A tyrosine on the N-terminal helix sits at the centre of the binding site on this target, an Sm domain-containing protein from Dothideomycetes. The binder is a nanobody that covers this helix and runs its CDR3 along a neighbouring strand. All structures here are predictions, and every outcome is computed from them rather than measured.

Target sequence: MSNERAVGYLTQLIGKTLRITVTDNRMFEGQMKCTDRDRNVILALTHEYRPPSEEAIKKAIAESGSSSVTLPHSSRFMGLVVVPGEHITKIELEDRSLNQPPVL

Starting nanobody: EVQLVESGGGVVQPGGSLRLSCAASGFTFSSSAMYWYRQAAGIERELIASINTNGYTFYVDSVKGRFTISRDNSENTMYLQMNSLRAEDTGLYYCARLGGSGKRFITLDFEQNLYWGQGTLVTVSS

The predicted pose of the binder on its target:
């Protein structure tokens, strides 16, 4: 997809809540603020979610005595975040068609 | 059932004007971002203009200053005013909307998430 096509598509998502997954598997959830011709996305009011580290998984397995465990993603509030377009692997859009209340 | 019906295409001279309409039904129009694409013979569809739910607009450089996208949420209709038409504007013009999935979050696959109309033909010839 050309950069102009991507910018034109993404620009119309301004004000919507996006979840953006990047190449290192972090996810950023925030309000779409703007995009540029390099397909960078700026999110406001953004939370970063990280998958658990391999060390944390190994430790939980050892402590549980099980061959597998389920661990939550860690999260932190980031505020304003610039997500480089070259690192984006997935973008999700909050779909308000389900009559869900606004996300705080 | 989602329906998008384009109209207003035709044959015009270079420098002329046309106004395209996209009549929408089967979804909440006021909650959808809307897009105009065009397709010239032998090439893929290209985005030319878009408008979000708040009325914010985007134009590709080739049409900026000549085309104006607008929407009338009370009539469930999007418009494209095309002025100063050129031969390279010839093509099939499609309106499109970002489709709902029924899930709380939709994974975006760009044009794969768009629901398309049938298109209206614009021919600019001297």
């Amino acid at each position: 997809m050309s950069n102009e096509r991507a910018v034109g598509y993404l620009t119309q998502l301004i004000g919507k809540t996006l979840r953006i997954t990047v190449t290192d598997n972090r996810m950023f959830e925030g309000q779409m603020k703007c995009t540029d011709r390099d397909r960078n996305v700026i999110l406001a009011l953004t939370h970063e979610y990280r998958p658990p580290s391999e060390e944390a998984i190994k430790k939980a397995i050892a402590e549980s005595g099980s061959s597998s465990v389920t661990l939550p993603h860690s999260s932190r509030f980031m505020g304003l975040v610039v997500v480089p377009g070259e690192h984006i692997t997935k973008i999700e859009l909050e779909d308000r068609s389900l009559n869900q209340p606004p996300v705080l | 059932e989602v329906q998008l019906v384009e109209s207003g295409g035709g044959v015009v001279q270079p420098g002329g004007s046309l106004r395209l309409s996209c009549a929408a039904s089967g979804f909440t129009f006021s909650s959808s971002a809307m897009y105009w694409y065009r397709q010239a013979a032998g090439i893929e569809r290209e985005l030319i203009a878009s408008i979000n739910t708040n009325g914010y607009t985007f134009y590709v450089d080739s049409v900026k200053g000549r085309f104006t996208i607008s929407r009338d949420n009370s009539e469930n209709t999007m418009y494209l005013q095309m002025n100063s038409l050129r031969a390279e504007d010839t093509g099939l013009y499609y309106c499109a909307r970002l489709g709902g999935s029924g899930k709380r979050f939709i994974t975006l696959d760009f044009e794969q998430n768009l629901y398309w109309g049938q298109g209206t033909l614009v021919t600019v010839s001297s």

Numbering is sequential along each chain, with no antibody scheme. Initially, binder Tyr35, Leu98, Phe110 and Leu114 surround that tyrosine, target Tyr9. Every swap is made in the nanobody, on the best design so far.

## Design 1: Leu108→Ile

Leu108 in CDR3 lies against target Ile91 and Leu93 and pairs its backbone with Ile91. With isoleucine, the design ranks lower than the start. No reliable pose emerges, so any reason is tentative, but branching beside the backbone may fit less well.

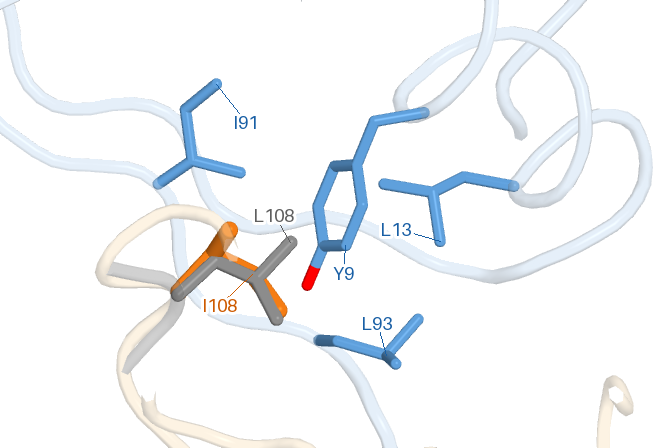
Leu108→Ile, with the old side chain gray, the new one orange, and target Tyr9, Leu13, Ile91 and Leu93 blue. The close-ups each come from a single predicted structure, whose polar contacts are dashed; the discussion ignores those that don't recur across predictions.

## Design 2: Ile106→Glu

Ile106 in CDR3 pairs its backbone with target Leu93 and rests against Asp95. Glutamate makes a poorer predicted binder, without a dependable pose. Repulsion from target Asp95 is a plausible cause.

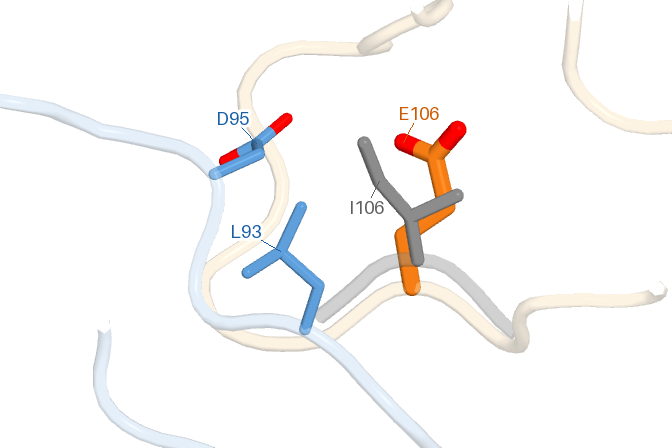
Ile106→Glu beside target Leu93 and Asp95.

## Design 3: Gly100→Leu

Gly100 in CDR3 only grazes target Asp95. The leucine version ranks higher and is carried forward. Leucine also just brushes Asp95, leaving the gain unexplained locally. Elsewhere, binder Asp61 and Leu108 settle against target Glu4 and Tyr9 respectively, while binder Glu44 loses its salt bridge to target Arg5.

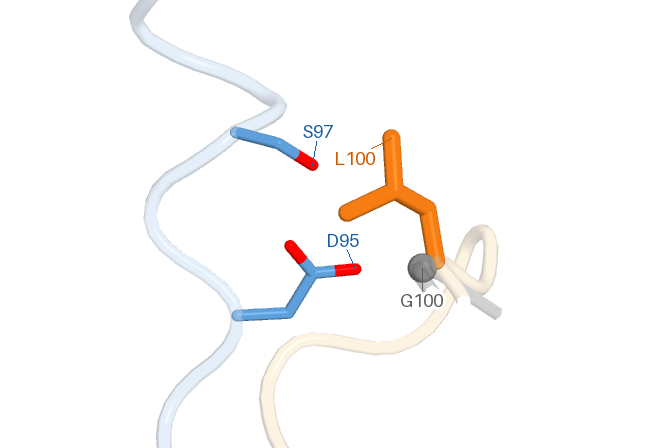
Gly100→Leu near target Asp95 and Ser97.

## Design 4: Phe105→Trp

Phe105 in CDR3 covers target Arg19, Glu92, Leu93 and Glu94. Tryptophan gives a better predicted binder and is kept. It retains those contacts and reaches target Thr17, Leu18 and Glu29, so the larger ring probably covers the strands more fully. Binder Asp61 also gains a salt bridge to target Arg37.

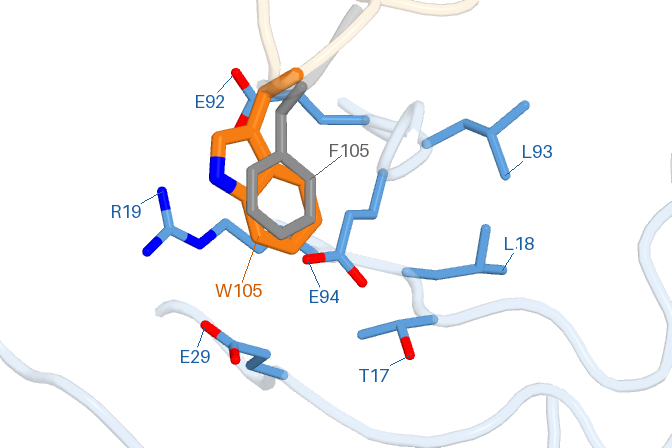
Phe105→Trp with target Thr17, Leu18, Arg19, Glu29 and Glu92 through Glu94.

## Design 5: Ala33→Val, Phe110→Tyr, Glu111→Ile

Ala33 in CDR1 skims target Gln12. In CDR3, Phe110 touches target Met1, Ala6 and Tyr9, and Glu111 forms a salt bridge with target Arg5. The combination ranks far lower.

Val33 presses on Gln12, Tyr110 trades Ala6 for Arg5, and Ile111 finds no lasting partner. Binder Tyr35 and Leu114 also lose their packing against Gln12 and Tyr9 respectively. The missing salt bridge may matter, but no swap is isolated.

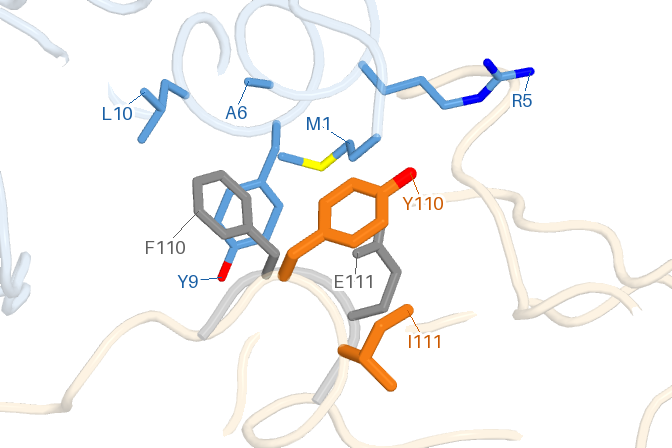
Phe110→Tyr and Glu111→Ile among target Met1, Arg5, Ala6 and Tyr9.

## Design 6: Leu108→Ile, Glu111→Gly, Leu114→Met

Within CDR3, Leu108 touches target Tyr9, Ile91 and Leu93, Glu111 pairs with target Arg5, and Leu114 leans on Tyr9. The result is a poorer predicted binder.

Ile108 adds target Leu13 and Glu92, and Met114 stays on Tyr9. Gly111 gives up the Arg5 salt bridge, while framework Glu46 forms one. The added contacts apparently do not offset the cost of these swaps.

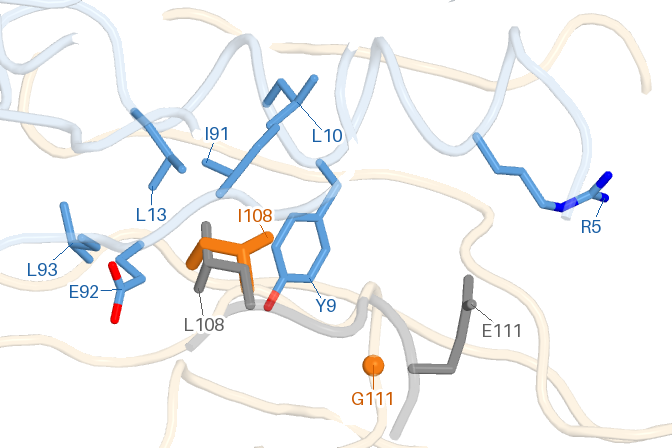
Leu108→Ile and Glu111→Gly with target Arg5, Tyr9, Leu13 and Ile91 through Leu93.

## Design 7: Leu114→Met

Leu114, which flanks target Tyr9, now changes alone. This design ranks far lower. Methionine still meets Tyr9, and binder Asp61 loses its salt bridge to target Arg37. The contacts do not readily explain so large a drop, especially given the milder one in design 6.

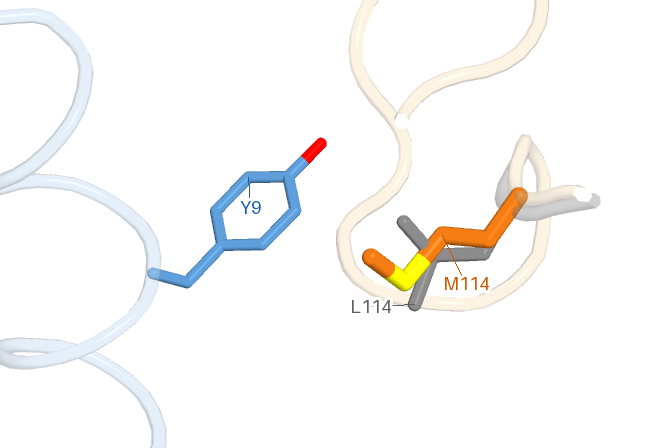
Leu114→Met next to target Tyr9.

## Design 8: Leu98→Ile, Ile106→Thr, Thr107→Val

In CDR3, binder Leu98 only brushes target Tyr9, Leu13 and Leu93. Ile106 meets target Leu93 and Asp95, and Thr107 touches target Lys90. Together the swaps make a better predicted binder, and all are carried forward.

Ile98 now packs against the residues that leucine brushed. Thr106 keeps the backbone bond to Leu93 but stops packing against Asp95, and Val107 adds target Glu92. Salt bridges form from binder Glu44 to target Arg5 and from binder Arg104 to target Glu29. Binder Asp61 loses Arg37, Trp105 leaves Thr17, and Glu111 retains only its salt bridge to Arg5. Closer hydrophobic packing may help, though the credit belongs to the set.

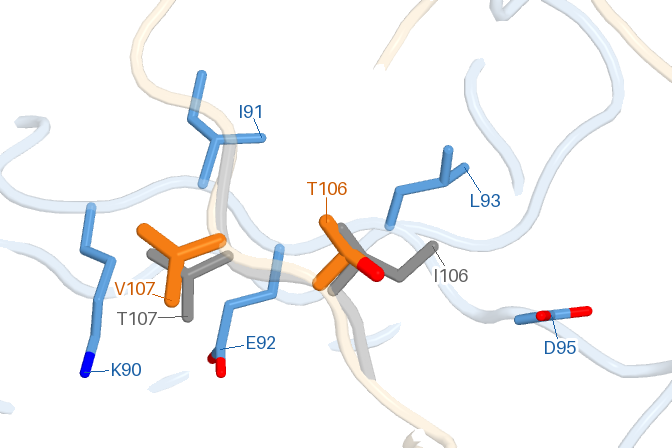
Ile106→Thr and Thr107→Val along target Lys90 through Leu93 and Asp95.

## Design 9: Thr57→Ile, Leu108→Ile, Glu111→Gly

Thr57 in CDR2 scarcely reaches target Gln12, Leu108 sits among target Tyr9, Ile91 and Leu93, and Glu111 pairs with target Arg5. These swaps rank far lower than design 8.

Ile57 remains peripheral and Ile108 adds target Leu13. Arg5 loses its salt bridges to both binder positions 111 and 44, and Val107 leaves target Glu92. The lost charge pairing probably contributes, alongside a swap at 108 that is unfavorable alone.

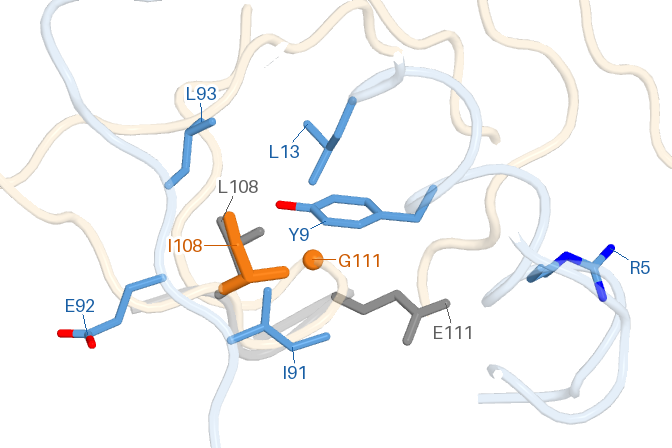
Leu108→Ile and Glu111→Gly near target Arg5, Tyr9, Leu13, Ile91 and Leu93.

## Design 10: Lys103→Ser

Lys103 in CDR3 makes glancing contact with the target's Asp95 and Leu98. The ranking is essentially unchanged, and lysine stays. Serine is just as loosely engaged, suggesting that this side chain contributes little.

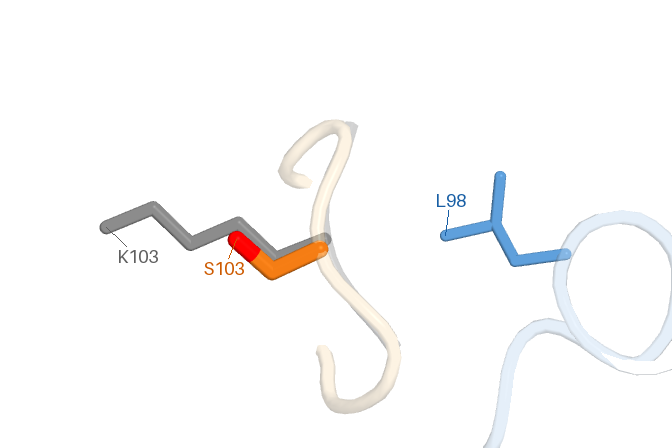
Lys103→Ser beside target Leu98.

## Design 11: Leu100→His, Trp105→Glu, Phe110→Tyr

In CDR3, Leu100 grazes target Leu93 and Asp95, Trp105 spans the target's strands, and Phe110 touches target Ala6, Tyr9 and Leu10. This is a much poorer predicted binder, with no trustworthy pose. Replacing a broad ring with an acid near target Glu29, Glu92 and Glu94 is a likely liability, but the other swaps may share the blame.

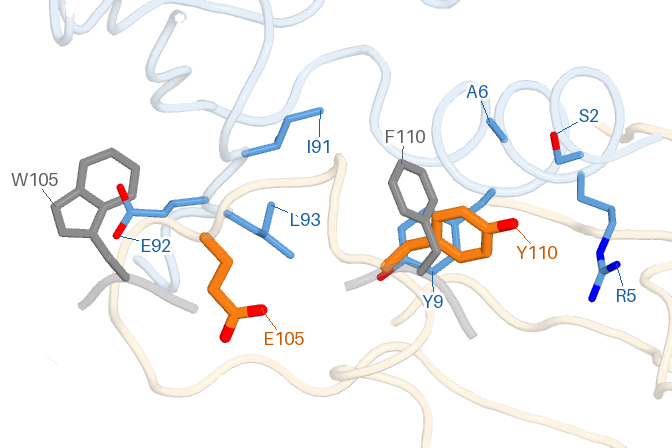
Trp105→Glu and Phe110→Tyr, laid onto the earlier design's pose, with target Arg5, Ala6, Tyr9 and Ile91 through Leu93.

## Design 12: Ser31→Asp

Ser31 in CDR1 lies just within reach of target Lys16. Aspartate ranks about the same and is not adopted. It gains a backbone hydrogen bond with Lys16, while binder Tyr56 loses target Thr11, and the two changes may cancel.

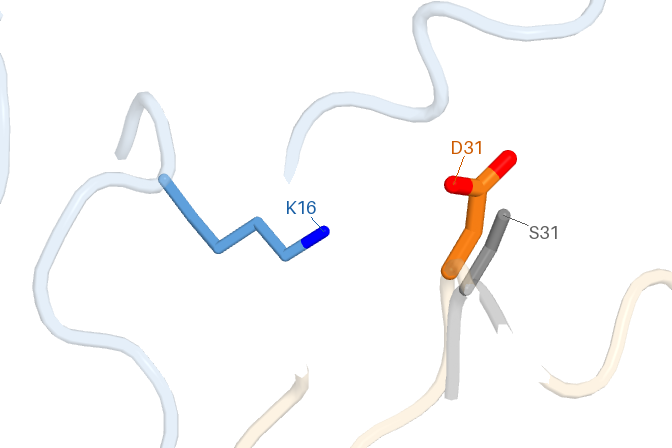
Ser31→Asp next to target Lys16.

## Design 13: Arg104→Leu

Arg104 in CDR3 forms salt bridges with target Glu29 and Glu94 and pairs its backbone with Asp95. Leucine leaves the design ranked far lower. It keeps the backbone bond and touches target Leu98, but both salt bridges vanish. This acidic patch seems to need a positive partner.

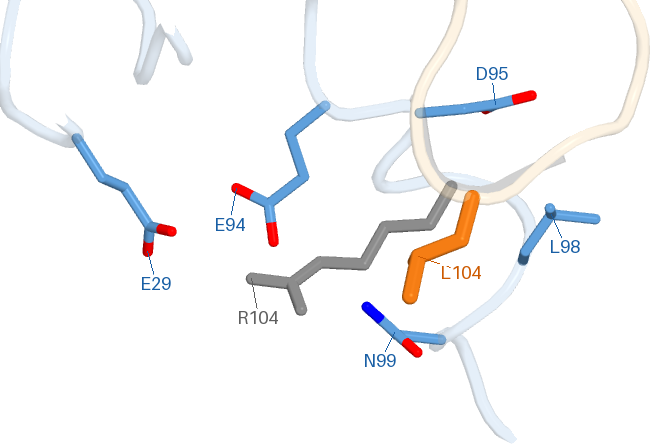
Arg104→Leu among target Glu29, Glu94, Asp95 and Leu98.

## Design 14: Lys103→Gly, Leu108→Ile, Leu114→Phe

Lys103 skims the target's Asp95 and Leu98. Leu108 and Leu114 both touch target Tyr9, with Leu108 also on Ile91 and Leu93. A far poorer predicted binder results, and its placement is uncertain. Since serine is tolerated at 103, the swaps around Tyr9 are the likelier causes, though glycine could also loosen CDR3.

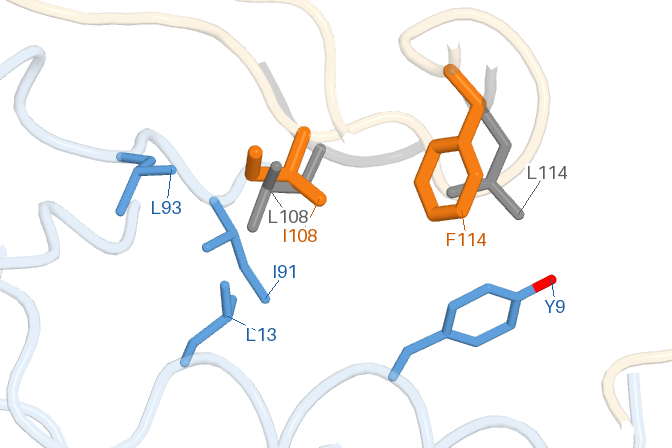
Leu108→Ile and Leu114→Phe with target Tyr9, Leu13, Ile91 and Leu93.

## Design 15: Asn52→Asp

Asn52 in CDR2 rests on target Gln12 and makes a backbone hydrogen bond with it. The aspartate version ranks far lower and yields no convincing pose. The two side chains are nearly the same shape, so the added charge or the lost amide donor is probably responsible.

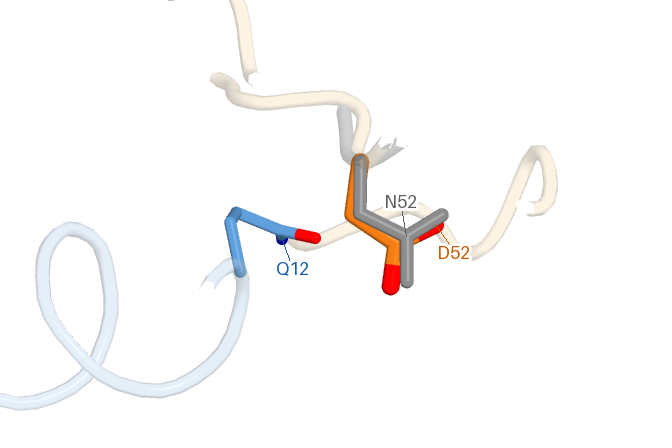
Asn52→Asp, laid onto the earlier design's pose, beside target Gln12.

## Design 16: Leu108→Tyr

Leu108 bridges the target's helix at Tyr9 and its strand at Ile91 and Leu93. With tyrosine, the nanobody is a much poorer predicted binder and cannot be placed reliably. The bulky ring and its polar tip probably do not fit this hydrophobic groove.

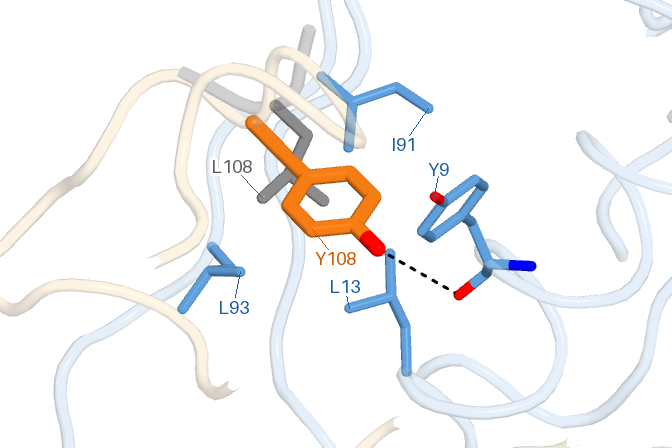
Leu108→Tyr among target Tyr9, Leu13, Ile91 and Leu93.

## The overall best

Design 8 is the best overall, carrying Leu98→Ile, Gly100→Leu, Phe105→Trp, Ile106→Thr and Thr107→Val, all in CDR3. It ranks far higher than the start, and its interface is predicted with moderate confidence.

Final nanobody: EVQLVESGGGVVQPGGSLRLSCAASGFTFSSSAMYWYRQAAGIERELIASINTNGYTFYVDSVKGRFTISRDNSENTMYLQMNSLRAEDTGLYYCARIGLSGKRWTVLDFEQNLYWGQGTLVTVSS

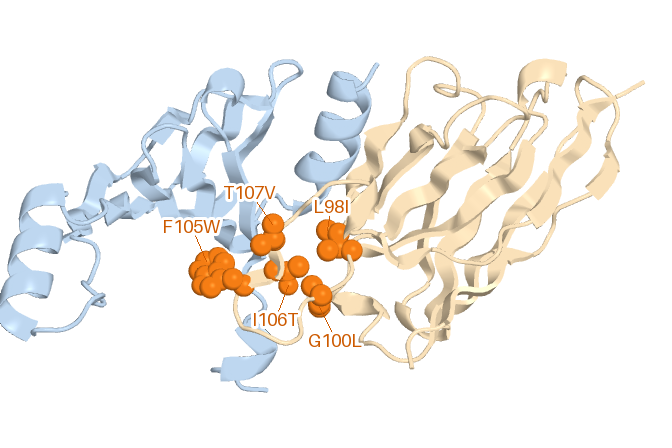
The final complex, with the target pale blue, the binder pale orange, and side chains that differ from the start as orange spheres.

## What this target wants

The predictions favor a CDR3 whose backbone at 104, 106 and 108 pairs with target Asp95, Leu93 and Ile91. Along that stretch they prefer arginine at 104 facing the target's glutamates, tryptophan at 105 across the strands, and leucine at 108 in the groove. Binder Ile98, Thr106 and Val107 are favored as a group.

On the helix, the best model surrounds target Tyr9 with binder Tyr35, Ile98, Leu108, Phe110 and Leu114. It offers Glu44 and Glu111 to target Arg5, and neutral Asn52 to target Gln12. Binder positions 31 and 103 appear more forgiving.

The predictions disfavor acids at binder positions 52 and 106, leucine at 104, isoleucine or tyrosine at 108, and methionine at 114. Removing Glu111 or placing tyrosine at 110 is suspect, though neither is tested alone. Around target Tyr9, even conservative swaps can cost predicted binding.